A phenylalanine on a β-strand, with a leucine and an isoleucine for neighbours, was the most distinctive residue of this site on a fungal SRF-like protein. The binder was a 122-residue nanobody. All structures and binding outcomes here were computed, and none came from an assay.

Target: MGRKKIAIKKITDERNRQVTFSKRKFGLMKKAYELSVLCGCEVGLIMFTANNKLFQYASSDIDRILLRYTEYNEPHESRTNDDIMKVNIK

Starting nanobody: QVQLVESGGGLVQAGGSLRLSCAASGLNEIVLLNGWFRQAPGKEREFVAAIFLSGRLMYADSVKGRFTISRDNSKNTQYLQMNSLKPEDTAVYYCAALGISRGGNGEISRYWGQGTQVTVSS

The two are predicted to dock like this:
């Protein structure tokens, strides 16, 4: 029996939401690690849950990455949820 | 609308002290860092001090032991205590904050003050 595709909507069941968060958080951090190593770049991830819990991944000192971001003064790509949803419509 | 406003700059003799303040208004975001930067005439802006969400403090080597950053989250205000001032500390001092929306479109926002002049005479 094949795995059922999940719709991208807020999960209403709290237990299922917690399990999904833990799995997807780890997968996201692993992908960020892989990107950092394979492509030789610094990566920082910061996540806040509705309960105000903080989780992070950084390929190097997150605080130095934050300072680098604060000082950055050139054009750069930025993506929001709306931008991601537009790509998926295709 | 978020605004950062610096105060406390001025003219001081070498060896003296100043305390800079940076008041934030309209800032409802999670603040990942508060920082101070400075720019002397003809030079690039440089990092001075930062305090991070974790409470970690970071200083440029040129100011370690002389400057202290702090913040009062209840007043949305950060401070830079500047002791043992030297003529090379003369610059426009800018406060900064790095914020992230609690529920908006999720961009990390960089906020900068307008700057306050610090002049250290010999």
């Amino acid at each position: 029996m094949g795995r059922k595709k999940i719709a991208i909507k807020k999960i209403t069941d709290e237990r299922n939401r917690q399990v999904t968060f833990s799995k997807r958080k780890f997968g996201l951090m692993k992908k960020a690690y892989e990107l950092s190593v394979l492509c030789g770049c610094e990566v920082g991830l910061i996540m806040f849950t509705a309960n105000n819990k903080l989780f992070q991944y950084a390929s190097s000192d997150i605080d130095r990455i934050l300072l680098r971001y604060t000082e950055y003064n050139e054009p750069h790509e930025s993506r929001t949820n709306d931008d991601i949803m537009k790509v998926n419509i295709k | 609308q978020v605004q950062l406003v610096e105060s406390g700059g001025g003219l001081v003799q070498a060896g003296g002290s100043l305390r800079l303040s940076c008041a934030a208004s309209g800032l409802n975001e999670i603040v990942l860092l508060n920082g101070w930067f400075r720019q002397a005439p003809g030079k690039e802006r440089e990092f001075v001090a930062a305090i991070f969400l974790s409470g970690r403090l970071m200083y440029a080597d040129s100011v370690k032991g002389r400057f202290t950053i702090s913040r009062d989250n209840s007043k949305n205000t950060q401070y830079l205590q500047m002791n043992s001032l030297k003529p090379e500390d003369t610059a426009v001092y800018y406060c900064a904050a790095l914020g992230i929306s609690r529920g908006g479109n999720g961009e990390i926002s960089r906020y900068w003050g307008q700057g306050t002049q610090v002049t250290v005479s010999s």

Residues are numbered sequentially along each chain, without an antibody numbering scheme. At the start, the nanobody's CDR1 lay against the target's Phe48, Ile46 and Leu66. CDR2 reached Phe48, Asp61 and Asp63, while CDR3 and the framework covered the helical stretch around Leu67, Tyr69 and Thr70. Each design mutated the parent, meaning the best nanobody so far, and was compared with it.

## Design 1: L53Y, G104P, E107Q, R110K

Leu53 in CDR2 packed against the target's Phe48. In CDR3, Gly104 had no steady contact, Glu107 touched the target's Thr80, and Arg110 lay on its Tyr69 and Thr70, hydrogen-bonding to His76 and the backbone of Tyr69 and Tyr72. The variant was predicted to bind more tightly and became the parent.

Tyr53 spanned the target's Phe48 and Leu54, Pro104 made a backbone hydrogen bond to its Asn81, and Gln107 stayed on Thr80. Lys110 kept the arginine's contacts except His76, while binder Ile108 lost a backbone hydrogen bond to target Tyr69. Wider aromatic packing and a stiffer loop may have helped, but no mutation was isolated.

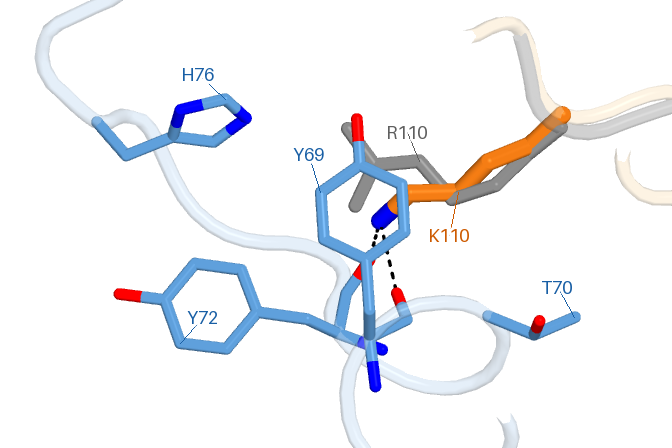
R110K is shown with the old side chain in gray, the new in orange, and target Tyr69, Thr70, Tyr72 and His76 in blue. The close-ups each come from a single predicted structure, whose polar contacts are dashed; only those that persist from model to model count as bonds in the text.

## Design 2: L32V

Leu32 in CDR1 sat among the target's Ile46, Phe48 and Leu66. Once L32V was made, the modelled interaction was undermined, and the parent stayed. Val32 had no steady contact. One carbon shorter and branched near the backbone, valine probably could not reach into this hydrophobic patch.

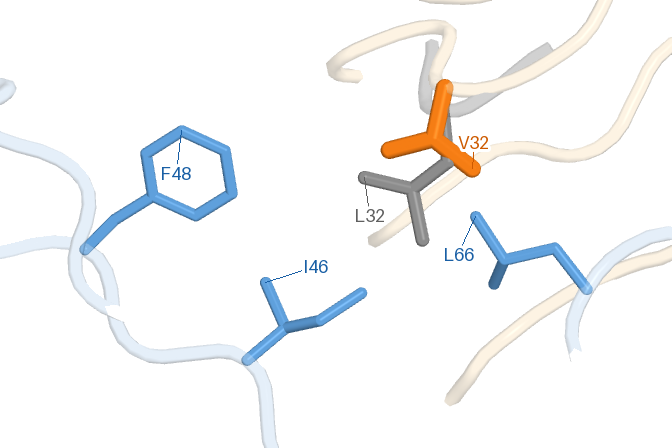
L32V is shown with target Ile46, Phe48 and Leu66.

## Design 3: G99A

Gly99 in CDR3 had no steady contact with the target. Predicted binding for G99A was about flat, so the parent was kept. Ala99 made no contact either, and binder Leu32 lost touch with target Ile46. The loop apparently had room for a methyl group but gained little from it.

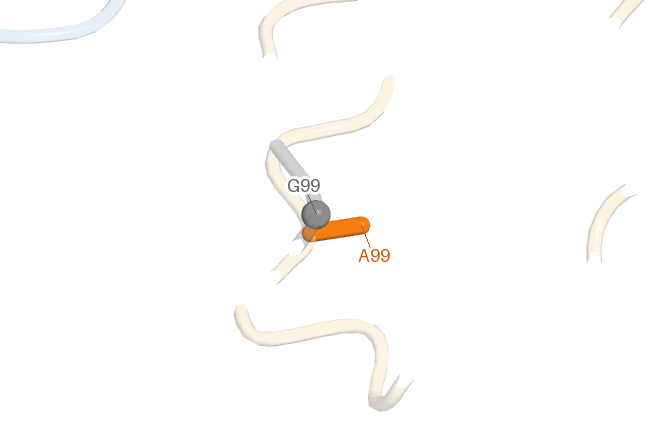
G99A is shown, with no target residue close enough to draw.

## Design 4: S101G

Ser101, also in CDR3, made no steady target contact. In the S101G variant, the binder's computed hold was stronger, and this became the parent. Gly101 did not touch the target, so contacts did not explain the gain. Glycine may have allowed a backbone turn that suited the loop.

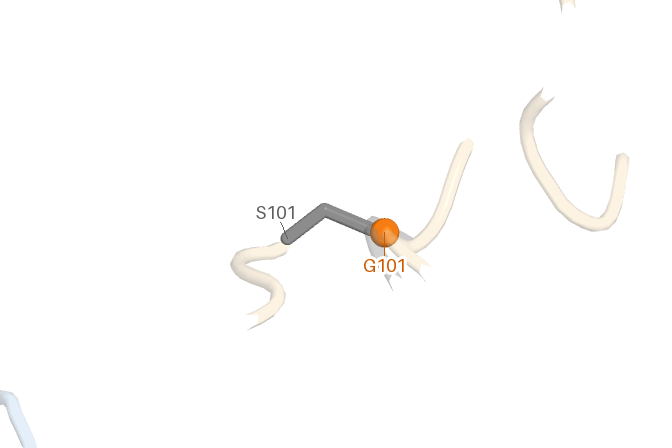
S101G is shown, with no target residue within drawing range.

## Design 5: G99A, I100L

In CDR3, Gly99 was clear of the target and Ile100 only grazed its Phe48. The variant's predicted affinity came out ahead, and both mutations were carried forward.

Leu100 packed properly against Phe48, while Ala99 still touched nothing and framework Trp112 left the target's Thr70. Since G99A alone had been about neutral in an earlier parent, leucine was the likelier cause. Branching farther from the backbone may have brought its methyl groups onto the ring.

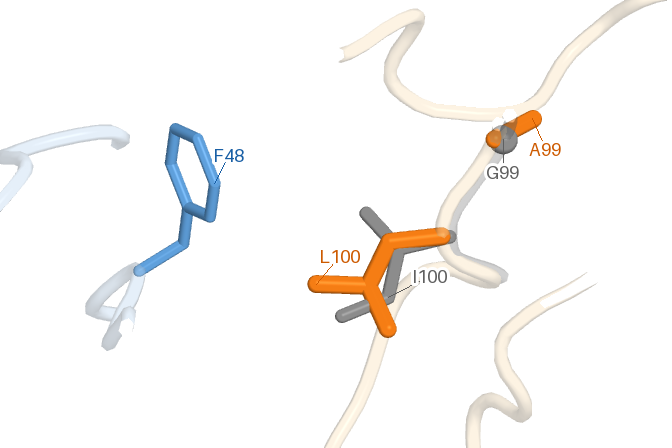
I100L and G99A are shown with target Phe48.

## Design 6: R56S, L98M, R102Y, I108F

Arg56 in CDR2 formed salt bridges with the target's Asp61 and Asp63, though it also lay near the like-charged Arg64. In CDR3, Leu98 packed on target Leu66 and Tyr69, Arg102 brushed Asn52, and Ile108 rested on Tyr69. Together the mutations produced far looser predicted binding and were dropped.

Ser56 offered only a hydrogen bond to Asp63. Met98 added Thr70 to its contacts, Phe108 stayed on Tyr69, and Tyr102 had no steady partner. Binder Asn105 also lost its hydrogen bond to target Asn81. The missing salt bridges were a plausible cost, but the blame could not be divided.

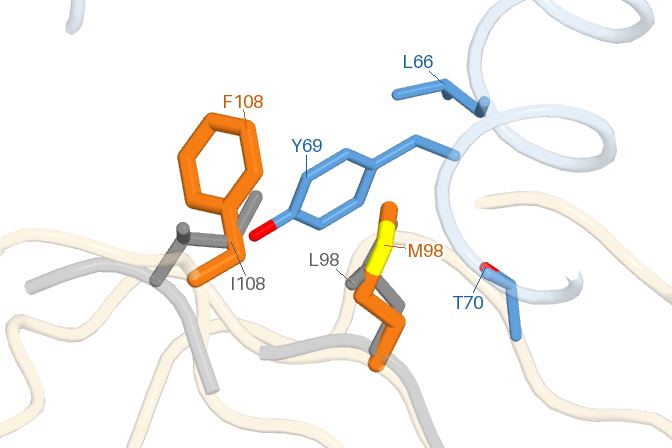
L98M and I108F are shown with target Leu66, Tyr69 and Thr70.

## Design 7: I30G

Ile30 in CDR1 packed against the target's Phe48. The I30G complex was predicted to be much less tight, and the parent stood. Gly30 made no steady contact, and binder Pro104 and Asn105 both lost their hydrogen bonds to target Asn81. Removing the side chain probably uncovered part of the ring and unsettled CDR3 as well.

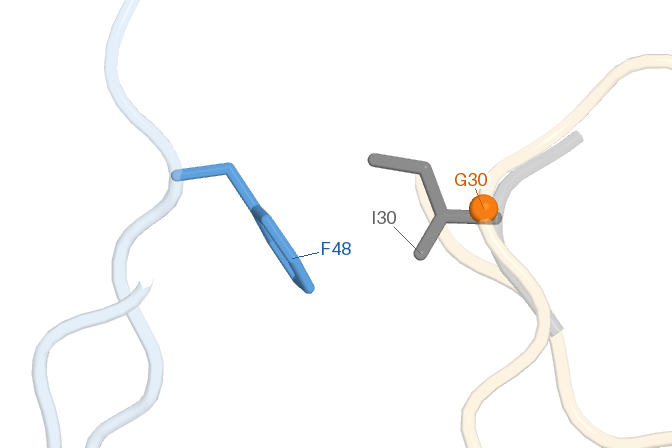
I30G is shown with target Phe48.

## Design 8: Q107I

Gln107 in CDR3 made only light contact with the target's Thr80. With Q107I, the modelled interaction was severely weakened, and the mutation was discarded. Ile107 touched Thr80 just as lightly, leaving the loss unexplained by contacts. A branched hydrophobic residue may have suited this loop position less than polar glutamine.

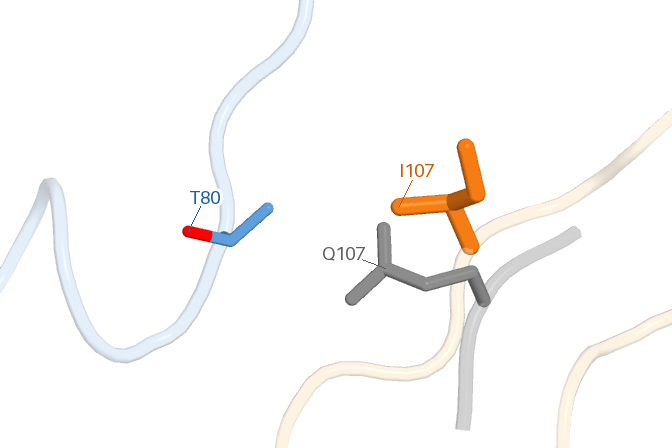
Q107I is shown with target Thr80.

## Design 9: L33A, Y53R

Leu33 in CDR1 lay on the target's Leu66, and Tyr53 covered its Phe48 and Leu54. Predicted binding was sharply down, and the parent remained. The variant could not be placed reliably on the target, so its contacts were unknown. Shrinking one hydrophobic contact while putting a charge at another could have stripped away too much nonpolar packing.

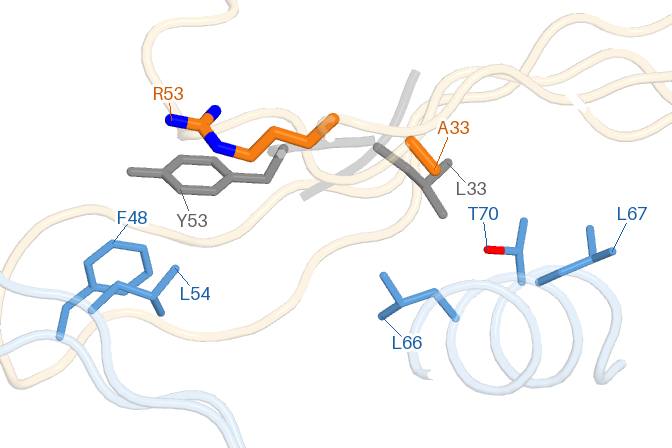
Y53R and L33A are shown with target Phe48, Leu54, Leu66, Leu67 and Thr70.

## Design 10: I30W, L98S

Ile30 touched the target's Phe48, and Leu98 sat between its Leu66 and Tyr69. This variant's computed hold was weaker, and it was not kept. Trp30 retained Phe48 and reached target Asn52, while Ser98 traded the leucine's packing for a hydrogen bond to Thr70. That bond may have been poor compensation for lost hydrophobic burial, though the bulky tryptophan could also have contributed.

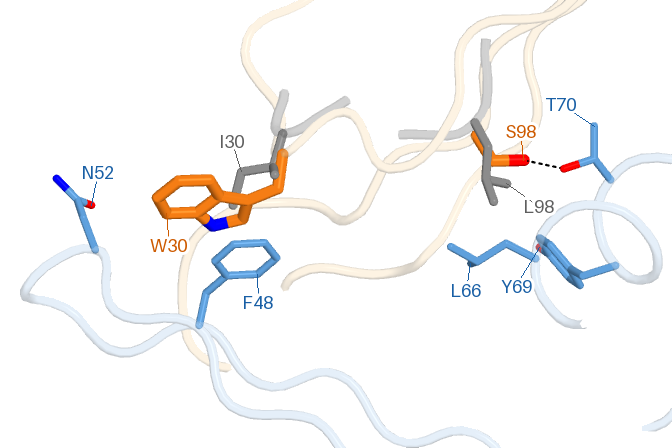
L98S and I30W are shown with target Phe48, Asn52, Leu66, Tyr69 and Thr70.

## Design 11: R56I, I108V

Arg56 paired with the target's Asp61 and Asp63, and Ile108 packed on its Tyr69. Predicted affinity came out far behind the parent's, so neither mutation advanced. Val108 still met Tyr69, but Ile56 scarcely reached Asp63. Facing acidic residues with a hydrocarbon seemed the likelier problem, although it was not tested separately.

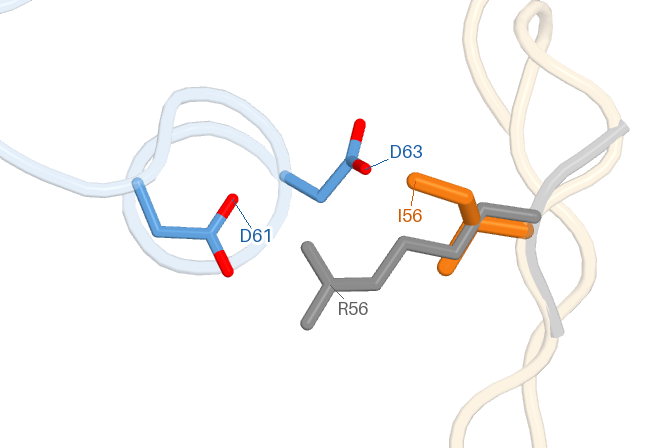
R56I is shown with target Asp61 and Asp63.

## Design 12: F52Y, Y53W

In CDR2, Phe52 lay against the target's Asp63, and Tyr53 against its Phe48 and Leu54. The mutations gave much looser modelled binding and were set aside.

Tyr52 gained a hydrogen bond to the Asp63 backbone and packing on target Leu66. However, Trp53 kept only Leu54, and binder Leu32 lost Leu66. The larger rings may have displaced packing that mattered more than the new bond.

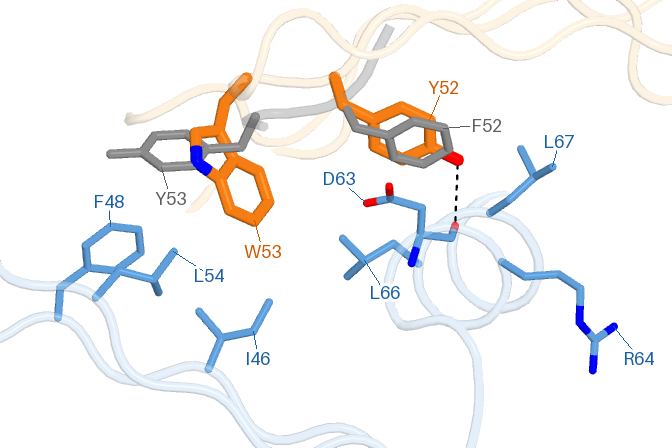
F52Y and Y53W are shown with target residues including Phe48, Leu54, Asp63 and Leu66.

## Design 13: S54P, R56S, L100I, I108V

The binder's Ser54 in CDR2 skimmed target Asp63, and Arg56 bridged to Asp61 and Asp63. Leu100 packed on target Phe48 and Ile108 on Tyr69. The variant was predicted to bind less tightly, leaving the parent in place.

Pro54 had no steady contact, Ser56 hydrogen-bonded to Asp63, Ile100 only grazed Phe48, and Val108 stayed on Tyr69. Binder Leu33 and Phe52 gained packing along the target helix, perhaps partly offsetting the lost salt bridges and reduced contact with Phe48.

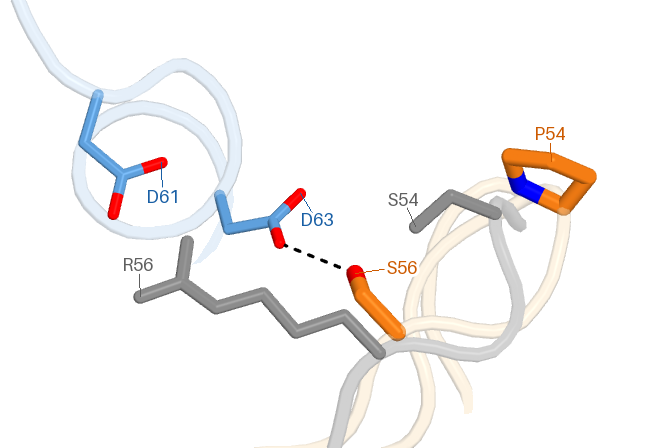
R56S and S54P are shown with target Asp61 and Asp63.

## Design 14: L32F

Leu32 in this parent touched the target's Phe48 and Leu66. Once L32F was made, the computed interaction was greatly undermined, and the mutation was dropped. Phe32 kept only Phe48, binder Tyr53 lost that ring, and Pro104 lost its bond to target Asn81. With valine apparently too short and phenylalanine too bulky, the space seemed sized for leucine.

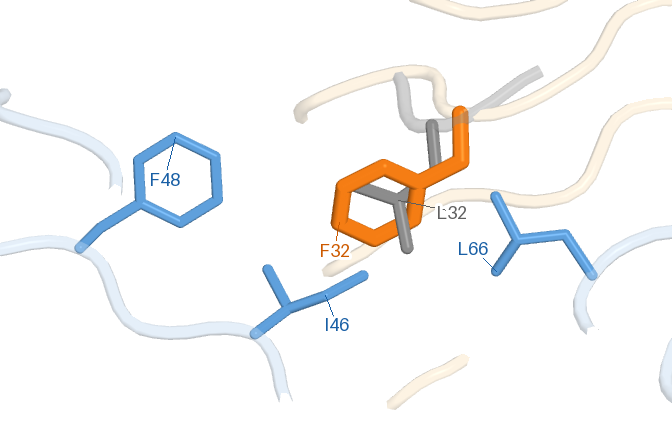
L32F is shown with target Ile46, Phe48 and Leu66.

## Design 15: L33G, R56E, N105G, K110H

Leu33 packed on the target's Leu66, Arg56 paired with its Asp61 and Asp63, and Asn105 in CDR3 hydrogen-bonded to its Asn81. Lys110 lay on target Tyr69 and Thr70 and bonded to the backbone of Tyr69 and Tyr72. Predicted binding fell steeply, and the parent was retained.

No trustworthy binding mode emerged. Glu56 would probably repel the aspartates, the glycines had no side chains to offer, and histidine may have lacked lysine's reach. Any of these could have contributed.

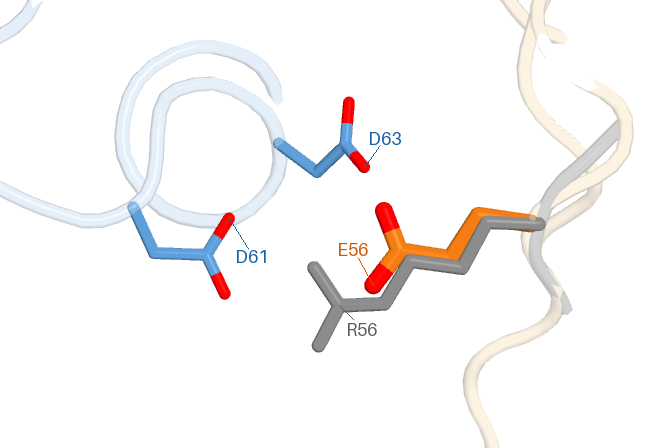
R56E is shown with target Asp61 and Asp63, with the variant laid onto the parent's pose.

## Design 16: E29D, Y53L, G103E, N105G

Glu29 in CDR1 and Gly103 in CDR3 had no steady contacts. Tyr53 covered the target's Phe48 and Leu54, and Asn105 bonded to its Asn81. The variant's modelled hold was far weaker, and it was not adopted.

None of the new residues touched the target steadily. Binder Leu32 also lost Phe48 and Leu66, and Pro104 lost Asn81. Leucine at 53 had reached Phe48 in the starting nanobody, so the accompanying mutations probably shared in this broad loosening.

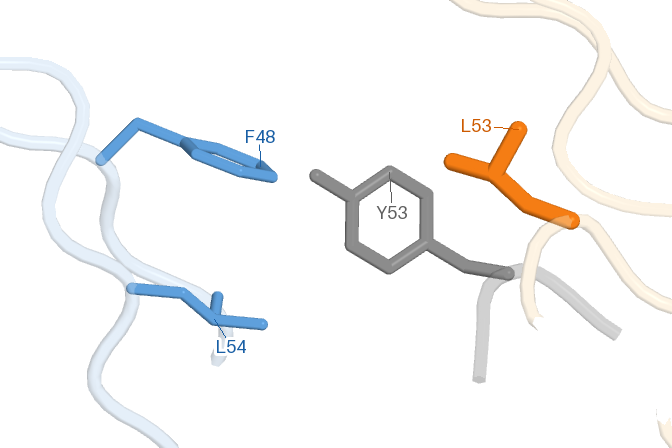
Y53L is shown with target Phe48 and Leu54.

## The resulting nanobody

Design 5 was the best overall, carrying L53Y, G99A, I100L, S101G, G104P, E107Q and R110K. It was predicted to bind far better than the starting nanobody, with a confidently modelled interface.

Final sequence: QVQLVESGGGLVQAGGSLRLSCAASGLNEIVLLNGWFRQAPGKEREFVAAIFYSGRLMYADSVKGRFTISRDNSKNTQYLQMNSLKPEDTAVYYCAALALGRGPNGQISKYWGQGTQVTVSS

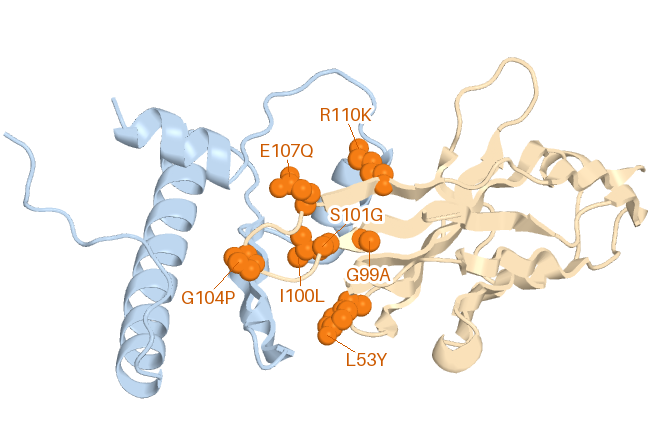
The final complex is shown with the target in pale blue, the binder in pale orange, and side chains that differ from the start as orange spheres.

## What the target wanted

The predictions favored well-fitted hydrophobic side chains around the target's Phe48, Leu54 and Leu66, supplied by binder Ile30, Leu32, Leu33, Tyr53 and Leu100. The clearest evidence was at 30, where removing the side chain was costly, and at 32, where both a smaller and a larger residue did worse. Binder Leu98 and Ile108 covered target Tyr69, and the unmutated framework residues Phe37 and Phe47 covered Leu67.

Around that core, the predictions favored a positive charge at binder position 56 for target Asp61 and Asp63, lysine at 110 for the backbone of Tyr69 and Tyr72, and Pro104 and Asn105 for hydrogen bonds to Asn81. These preferences came from combined mutations and were less certain. Single mutations supported glycine at 101 and glutamine over isoleucine at 107, although neither position made much contact.

The predictions argued against trimming or overfilling the hydrophobic core, putting charge into it, or facing the aspartates with a neutral or acidic residue. Designs that gained a hydrogen bond while losing packing or salt bridges were also predicted to bind less well.